Designing a nanobody against a DUF2948 domain-containing protein

The target is a DUF2948 domain-containing protein from a Paracoccaceae bacterium: MTVVLKKQGRKINLKAETNEDLLIMATLTQDALIKITNVKWAKKKKRFLILMTRFCWELDDSVLSNIKNSQRTNSIMSFDTVLAVRSKGIDQYNTNIILSLLTIKFHDSINRGKEIELIFSGGGNIILSVECIDIILKDVSKKFQSTASSIPTHSVINSDD

The starting nanobody, numbered sequentially rather than by an antibody scheme: QVQLVESGGGLVQAGDSLRLACAASGIPLPLKVIGWFRQAPGKEREYIARISLLGLSTYYADSVKGRYTISRDNAKNTAYLQMNSLKPEDTANYYCAARTARARTTGEEAYQYWGQGTQVTVSS

This is the structural model for those sequences.
């Protein structure tokens, strides 16, 4: 079986404006690792910023899985129109905490308005009150390899819903 | 829960084109990889094409390269297989398959979800 590698190494730079766009970003950032110190709320700019190390899910290379399925990159995820930030189950004062992003959900309700929920493994979350979905996901480093033993598996996530 | 449904199969003449669709439902996030397989009567199942989440990585078997094009629409959670210049040898039951996890093996064993298949018959 022959694999075509023409688009390997491409840095992503994506903008989400709809829930459908957000779901793509949630998939691309599954299992992303986030140091708590790399989360910033720029309140005056209505901007919430995350620097993360994400697994490059878009580079599926099952034929060459020993080489390319291990790739990670550093990415910035930037949320605009953020009016308020709250969290649960996260010790913000422990600077050694590394969060693992499980998924991202959008909620639009009469009582609470529009919210983006970042859900982390282990049960913590961050909830952003927003005017709309306005998110950028941008790769900011070269891709780098990780060992196969360090690559997370999320085969059970889709069965819960 | 997760369901894949193929459509677009049928009877065509050699040289014709046909477009297959694979619609996914029952899944909260877009599928990471979608692939197409085919099985002719009396033959082993053949892995013929695949596409990654953003379409940045594709694969085509030599038997179809240059004639088939895979694409996907993530908003509809649907993949397409455009089949041009069809030959009688392309007659087969066509299956779509998908996975949400990183593959640890190759071939059809890497795919978690399978459709029921759609028949394509190409007459001379």
């Amino acid at each position: 079986m022959t694999v075509v590698l023409k688009k390997q190494g491409r840095k992503i730079n994506l903008k989400a404006e709809t829930n459908e766009d957000l779901l793509i970003m949630a998939t691309l950032t599954q299992d992303a690792l986030i140091k708590i110190t790399n989360v910033k709320w720029a309140k005056k700019k209505k901007r919430f910023l995350i620097l993360m190390t994400r697994f490059c899910w878009e580079l599926d290379d099952s034929v060459l899985s020993n080489i390319k399925n291990s790739q990670r990159t550093n990415s910035i995820m930037s949320f605009d129109t953020v009016l308020a930030v709250r969290s649960k189950g996260i010790d913000q004062y422990n600077t050694n905490i590394i969060l693992s992003l499980l998924t991202i959900k959008f909620h639009d309700s009469i009582n609470r308005g529009k919210e983006i929920e970042l859900i982390f493994s282990g049960g913590g979350n961050i909830i952003l009150s927003v005017e709309c979905i306005d998110i950028i996901l941008k790769d900011v480093s070269k891709k780098f390899q990780s060992t196969a033993s360090s690559i997370p598996t999320h085969s059970v996530i889709n069965s819960d819903d | 829960q997760v369901q894949l449904v193929e459509s677009g199969g049928g009877l065509v003449q050699a040289g014709d084109s046909l477009r297959l669709a694979c619609a996914a439902s029952g899944i909260p996030l877009p599928l990471k990889v979608i692939g197409w397989f085919r099985q002719a009567p009396g033959k082993e199942r053949e892995y013929i094409a695949r596409i990654s989440l953003l379409g940045l990585s594709t694969y085509y078997a030599d038997s179809v390269k240059g004639r088939y094009t895979i694409s996907r629409d993530n908003a509809k959670n649907t993949a397409y297989l455009q089949m041009n210049s069809l030959k009688p040898e392309d007659t087969a039951n066509y299956y779509c398959a998908a996975r949400t996890a990183r593959a640890r093996t190759t071939g059809e064993e890497a795919y978690q979800y399978w459709g029921q298949g759609t028949q394509v018959t190409v007459s001379s």

Every structure here is predicted, and every verdict on binding is computed from those structures rather than measured.

1. What happens with Pro30→Arg, replacing a binder CDR1 proline that rests against target Leu23 and Ile24? The mutation is predicted to be tolerated, and the starting design remains the running best. In a shifted pose, Arg30 keeps Ile24 and forms a salt bridge with target Glu20, but contacts lost by binder Leu29 and Lys32 may offset that gain.

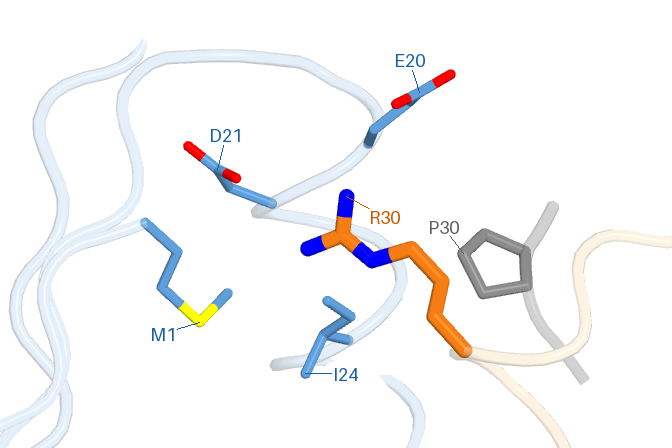
Pro30→Arg near target Glu20 and Ile24, with the old binder laid onto the new pose, the old side chain gray, the new one orange and target residues blue. Throughout, dashed lines are the polar contacts of just the one model drawn; a bond that most other predictions lack is treated as absent in the text.

2. Binder Arg50 in CDR2 forms a salt bridge with target Asp60, while Thr105 in CDR3 has no steady partner. How do Arg50→Thr and Thr105→Leu fare together? The modelled interaction gets weaker. The pose moves, Thr50 hydrogen-bonds to the backbone of target Asp61, and Leu105 finds no lasting contact. The lost charge pair is the likelier cause, though neither mutation is tested alone.

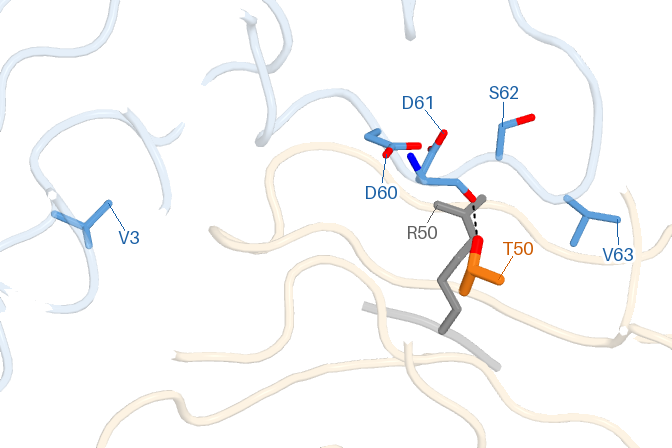
Arg50→Thr beside target Asp60 and Asp61.

3. What about Pro28→Gln and Ala103→Pro, where the CDR1 proline grazes target Leu23 and the CDR3 alanine makes no consistent contact? The pair is predicted to be advantageous and joins the running best. The binder shifts, with Gln28 still grazing Leu23 and Pro103 just reaching target Ser62. These faint contacts do not explain the gain.

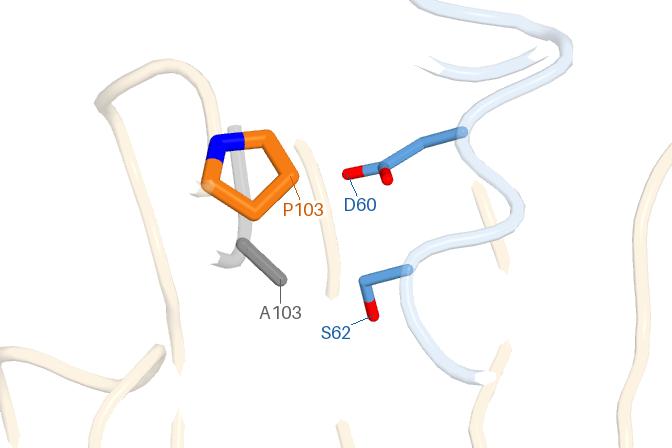
Ala103→Pro near target Asp60 and Ser62.

4. Binder Leu31 has no steady target contact, and Ala101 only brushes target Trp57. What follows from Leu31→Pro with Ala101→Arg? The modelled interaction gets stronger, and both mutations carry forward. Neither position gains a partner, but binder Leu56 now meets target Glu58, and framework Asn74 meets target Ile24. An indirect effect on loop shape is plausible, from either mutation.

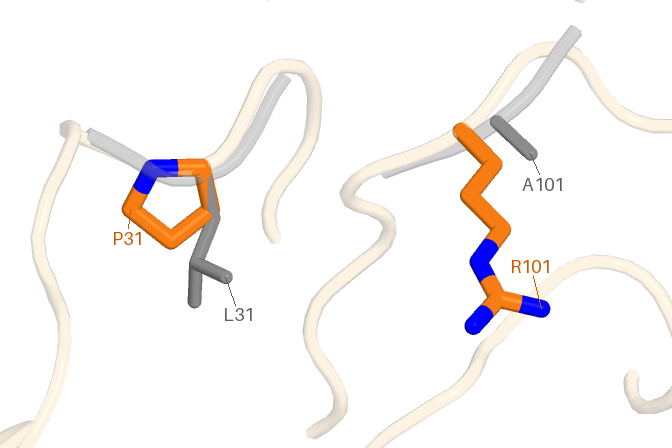
Leu31→Pro and Ala101→Arg on the binder.

5. What does Pro30→Leu do, now that this binder proline lies against target Leu23 alone? It is predicted to be advantageous, giving a new running best. Leu30 spans target Leu23, Ile24 and Thr27, and its backbone hydrogen-bonds to Thr27. Leucine probably covers this largely nonpolar helix face better, and unlike proline it has a backbone NH to donate.

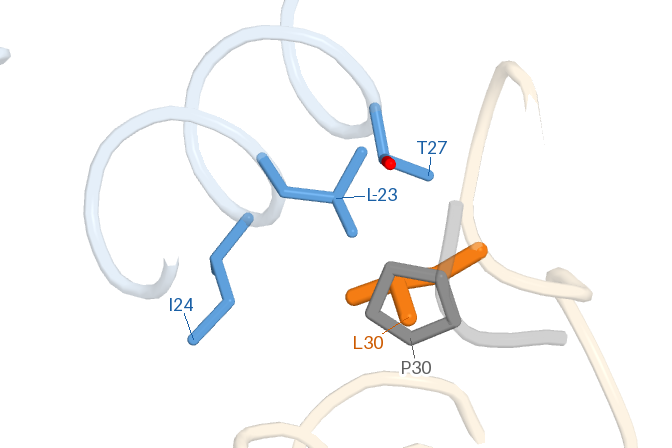
Pro30→Leu beside target Leu23, Ile24 and Thr27.

6. Next door, binder Leu29 sits against target Ala26 and Gln30. How does Leu29→Thr compare? This candidate is predicted to be damaging. Thr29 touches target Ala26 and Thr27 and hydrogen-bonds to Gln30, but a polar bond must compete with water and may not repay the loss of leucine's nonpolar bulk.

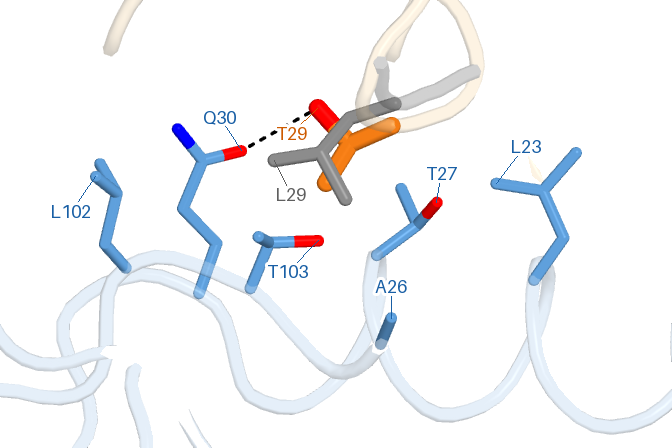
Leu29→Thr among target Ala26, Thr27 and Gln30.

7. Binder Leu30 covers target Leu23, Ile24 and Thr27, while Ser52 in CDR2 skims target Glu58. What comes of Leu30→Phe with Ser52→Leu? The modelled interaction gets weaker. Although Leu52 lies along target Glu58 through Asp61, Phe30 no longer packs against Thr27, and binder Ala75 leaves target Glu20. The ring may fit the helix poorly, but either mutation could be responsible.

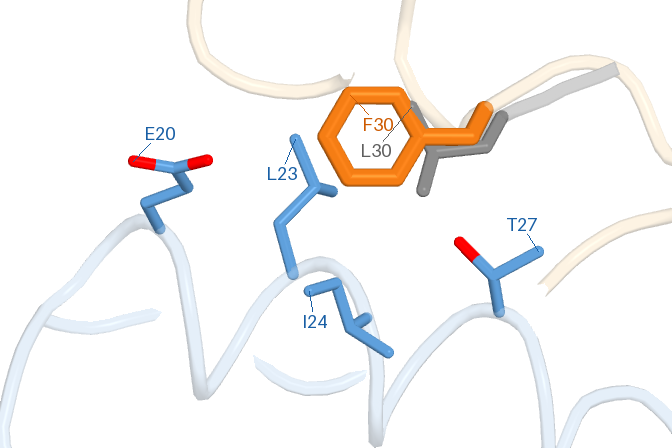
Leu30→Phe near target Glu20, Leu23, Ile24 and Thr27.

8. What if Leu30→Ile, on that same helix patch, accompanies Arg99→Glu, at a CDR3 residue lightly touching target Asp60? The combination is predicted to be severely damaging. Ile30 keeps the backbone hydrogen bond to target Thr27 but loses the packing there, and Glu99 has no steady partner. Repulsion from target Asp60 and Asp61 may contribute, as may isoleucine's branching close to the backbone.

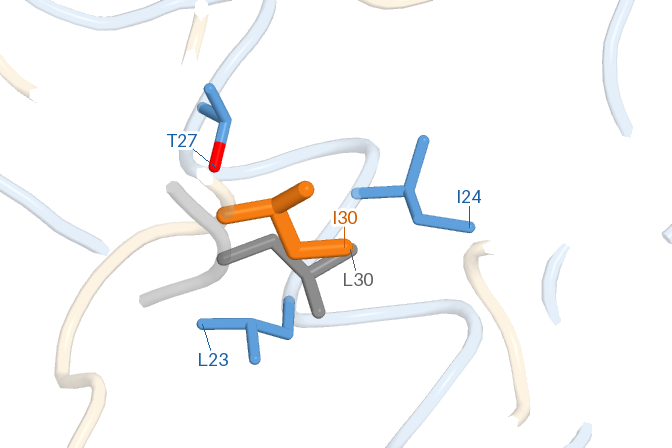
Leu30→Ile beside target Leu23, Ile24 and Thr27.

9. Binder Arg101 only brushes target Trp57. What is the effect of Arg101→Ile? It is predicted to be tolerated but is not kept. Ile101 brushes the same residue, while binder Arg102 gains a salt bridge with target Asp31. The positive charge at 101 appears dispensable.

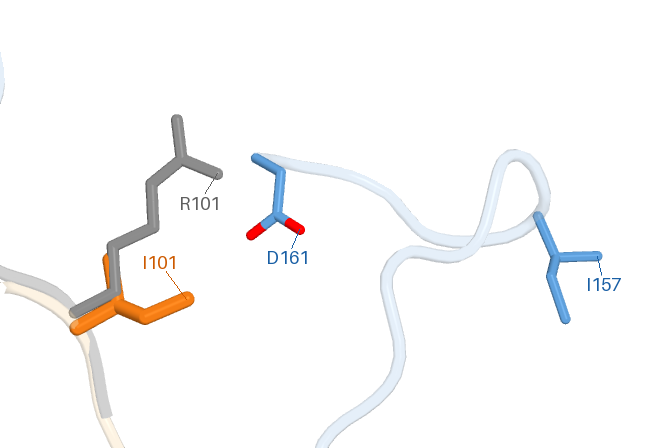
Arg101→Ile near target Ile157 and Asp161.

10. How does Leu30→Trp fare where the binder's leucine meets target Leu23, Ile24 and Thr27? The modelled interaction gets much weaker. The binder cannot be placed reliably, so its new contacts are unknown. Tryptophan may simply be too large for the space against the helix.

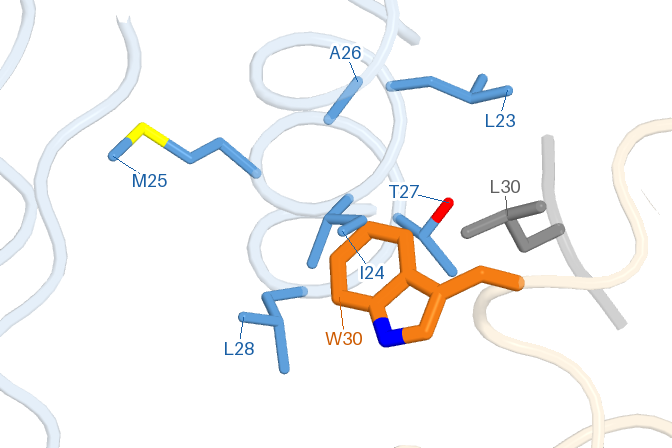
Leu30→Trp laid onto the earlier design's pose, beside target Leu23 through Leu28.

11. What happens when Leu30→Pro and Arg101→Ala restore two original residues, replacing the leucine on the target helix and the arginine grazing target Trp57? The reversal is predicted to be damaging. The pose shifts, Pro30 retains target Leu23 and Ile24 but loses Thr27, and binder Leu29 leaves target Gln30. Ala101 still grazes Trp57, so position 30 is the likelier cause, consistent with candidate 5.

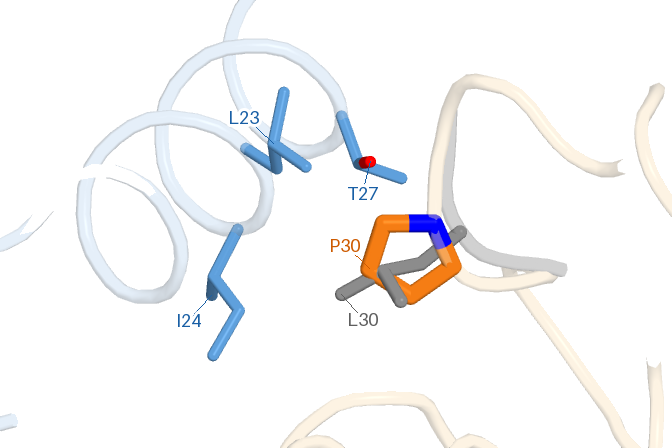
Leu30→Pro beside target Leu23, Ile24 and Thr27.

12. Lys32 in CDR1 lies against target Thr27 and Trp57 and hydrogen-bonds to Gln30. Where does Lys32→Met lead? The modelled interaction gets far weaker, and no trustworthy pose emerges. Methionine offers a similarly long, flexible chain without the charged amine, suggesting that lysine's tip is what matters.

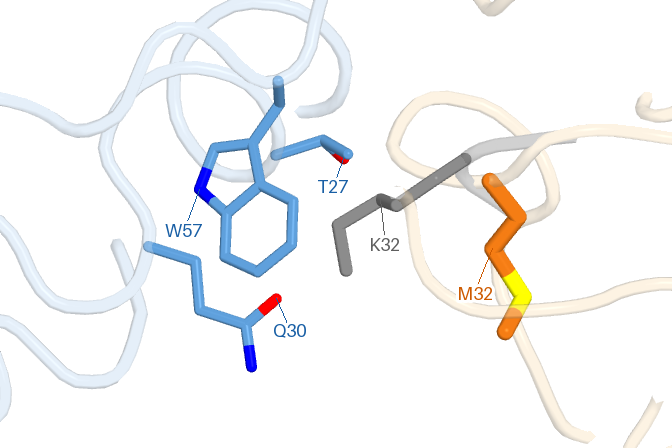
Lys32→Met laid onto the earlier design's pose, with target Thr27, Gln30 and Trp57.

13. Arg102 in CDR3 rests on target Phe55 and Trp57, near the like charge of target Arg72. What does Arg102→Pro change? The modelled interaction holds about level, and the running best stands. Pro102 touches both aromatic rings, so nonpolar contact may matter more here than charge.

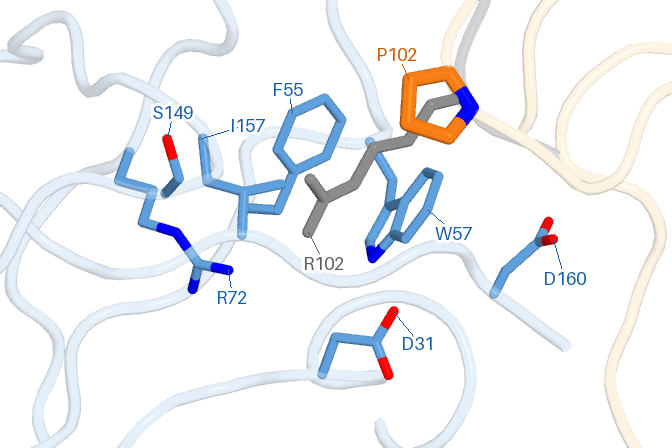
Arg102→Pro near target Phe55, Trp57 and Arg72.

14. And Arg102→Tyr, replacing that same arginine against target Phe55 and Trp57? It is predicted to be tolerated, and arginine stays. Tyr102 keeps both rings as partners and also touches and hydrogen-bonds to target Asp31, with no clear benefit. The site seems to accept quite different shapes.

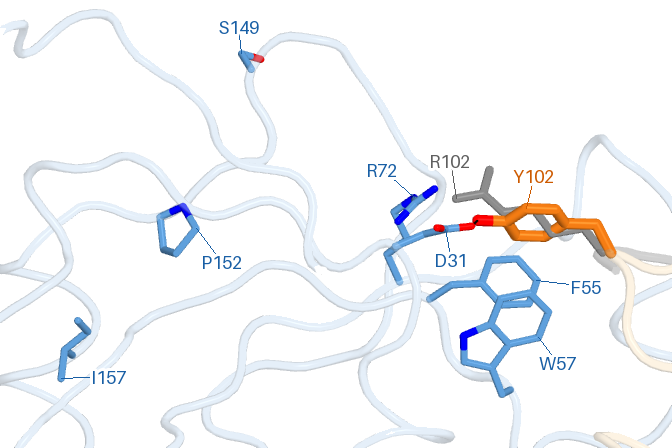
Arg102→Tyr near target Asp31, Phe55 and Trp57.

15. Binder Thr105 has no lasting target contact. What results from Thr105→Gly? The modelled interaction gets stronger, and this candidate becomes the running best. As the pose shifts, Gly105 skims target Ser65, binder Thr106 settles against target Asp61, and binder Leu54 leaves target Leu28. Glycine's backbone freedom may let CDR3 sit more comfortably.

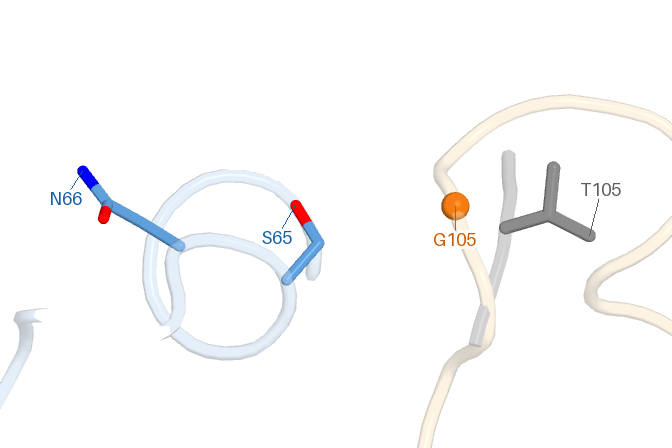
Thr105→Gly near target Ser65 and Asn66.

16. Binder Leu29 now contacts target Ala26, Thr27 and Gln30. How does Leu29→Lys turn out? It is predicted to be highly damaging. Lys29 keeps only Gln30, and among changes elsewhere, binder Ala75 and Thr106 lose their contacts. Together with the threonine result, this suggests the site prefers a nonpolar side chain.

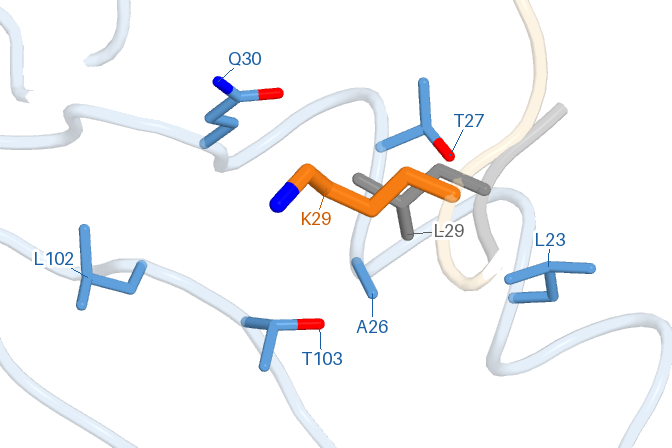
Leu29→Lys among target Ala26, Thr27 and Gln30.

17. What of Leu29→Val at that same site, paired with Leu53→Arg, where the CDR2 leucine nestles against target Thr27 and Leu28? The modelled interaction gets much weaker, leaving no dependable pose to inspect. Valine may be too short, or arginine may bring charge into a nonpolar contact, but this candidate cannot separate the two.

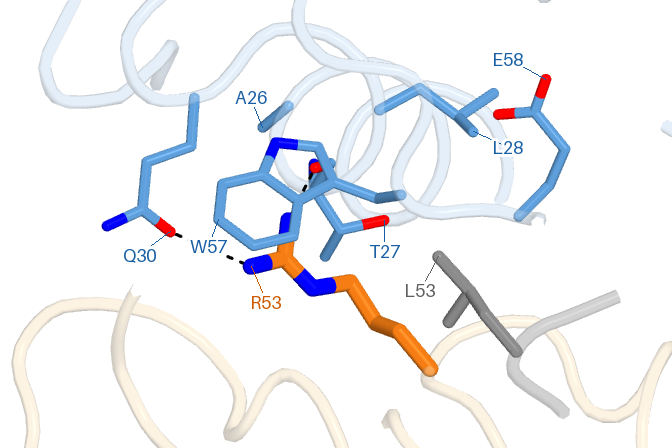
Leu53→Arg with target Thr27, Leu28, Trp57 and Glu58.

The best design overall is candidate 15, carrying Pro28→Gln, Pro30→Leu, Leu31→Pro, Ala101→Arg, Ala103→Pro and Thr105→Gly. Its interface is confidently predicted, and its modelled interaction is far stronger than the starting design's.

Its sequence: QVQLVESGGGLVQAGDSLRLACAASGIQLLPKVIGWFRQAPGKEREYIARISLLGLSTYYADSVKGRYTISRDNAKNTAYLQMNSLKPEDTANYYCAARTRRPRGTGEEAYQYWGQGTQVTVSS

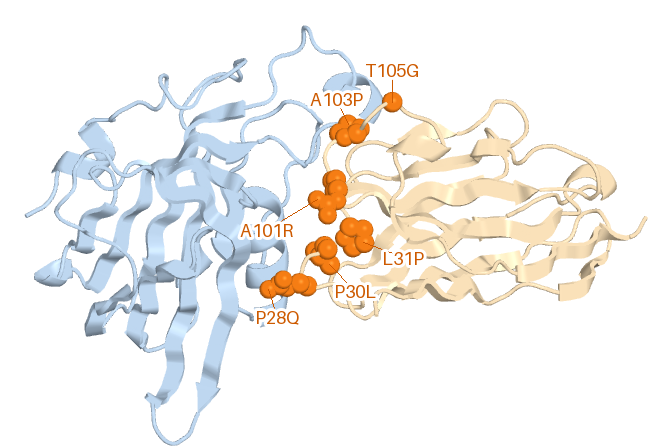
The final complex, with the target pale blue, the binder pale orange and side chains that differ from the start as orange spheres.

Against this target, the predictions favor leucines at binder positions 29 and 30, covering the target from Leu23 to Gln30, with a backbone hydrogen bond from position 30 to Thr27. Binder Leu53 adds nonpolar contact to the same helix, though it is never tested alone. They favor lysine at 32, reaching target Gln30 and Trp57, and probably arginines at 50 and 99 facing target Asp60 and Asp61, although that evidence comes from paired mutations. In CDR3, position 102 can meet target Phe55 and Trp57 with arginine, proline or tyrosine, and glycine is preferred to threonine at 105.

The predictions argue against polar or charged side chains at binder position 29, tryptophan or proline at 30, and removing the amine at 32. With less certainty, they also discourage phenylalanine or isoleucine at 30, valine at 29, arginine at 53, and giving up positive charge opposite the target's aspartates.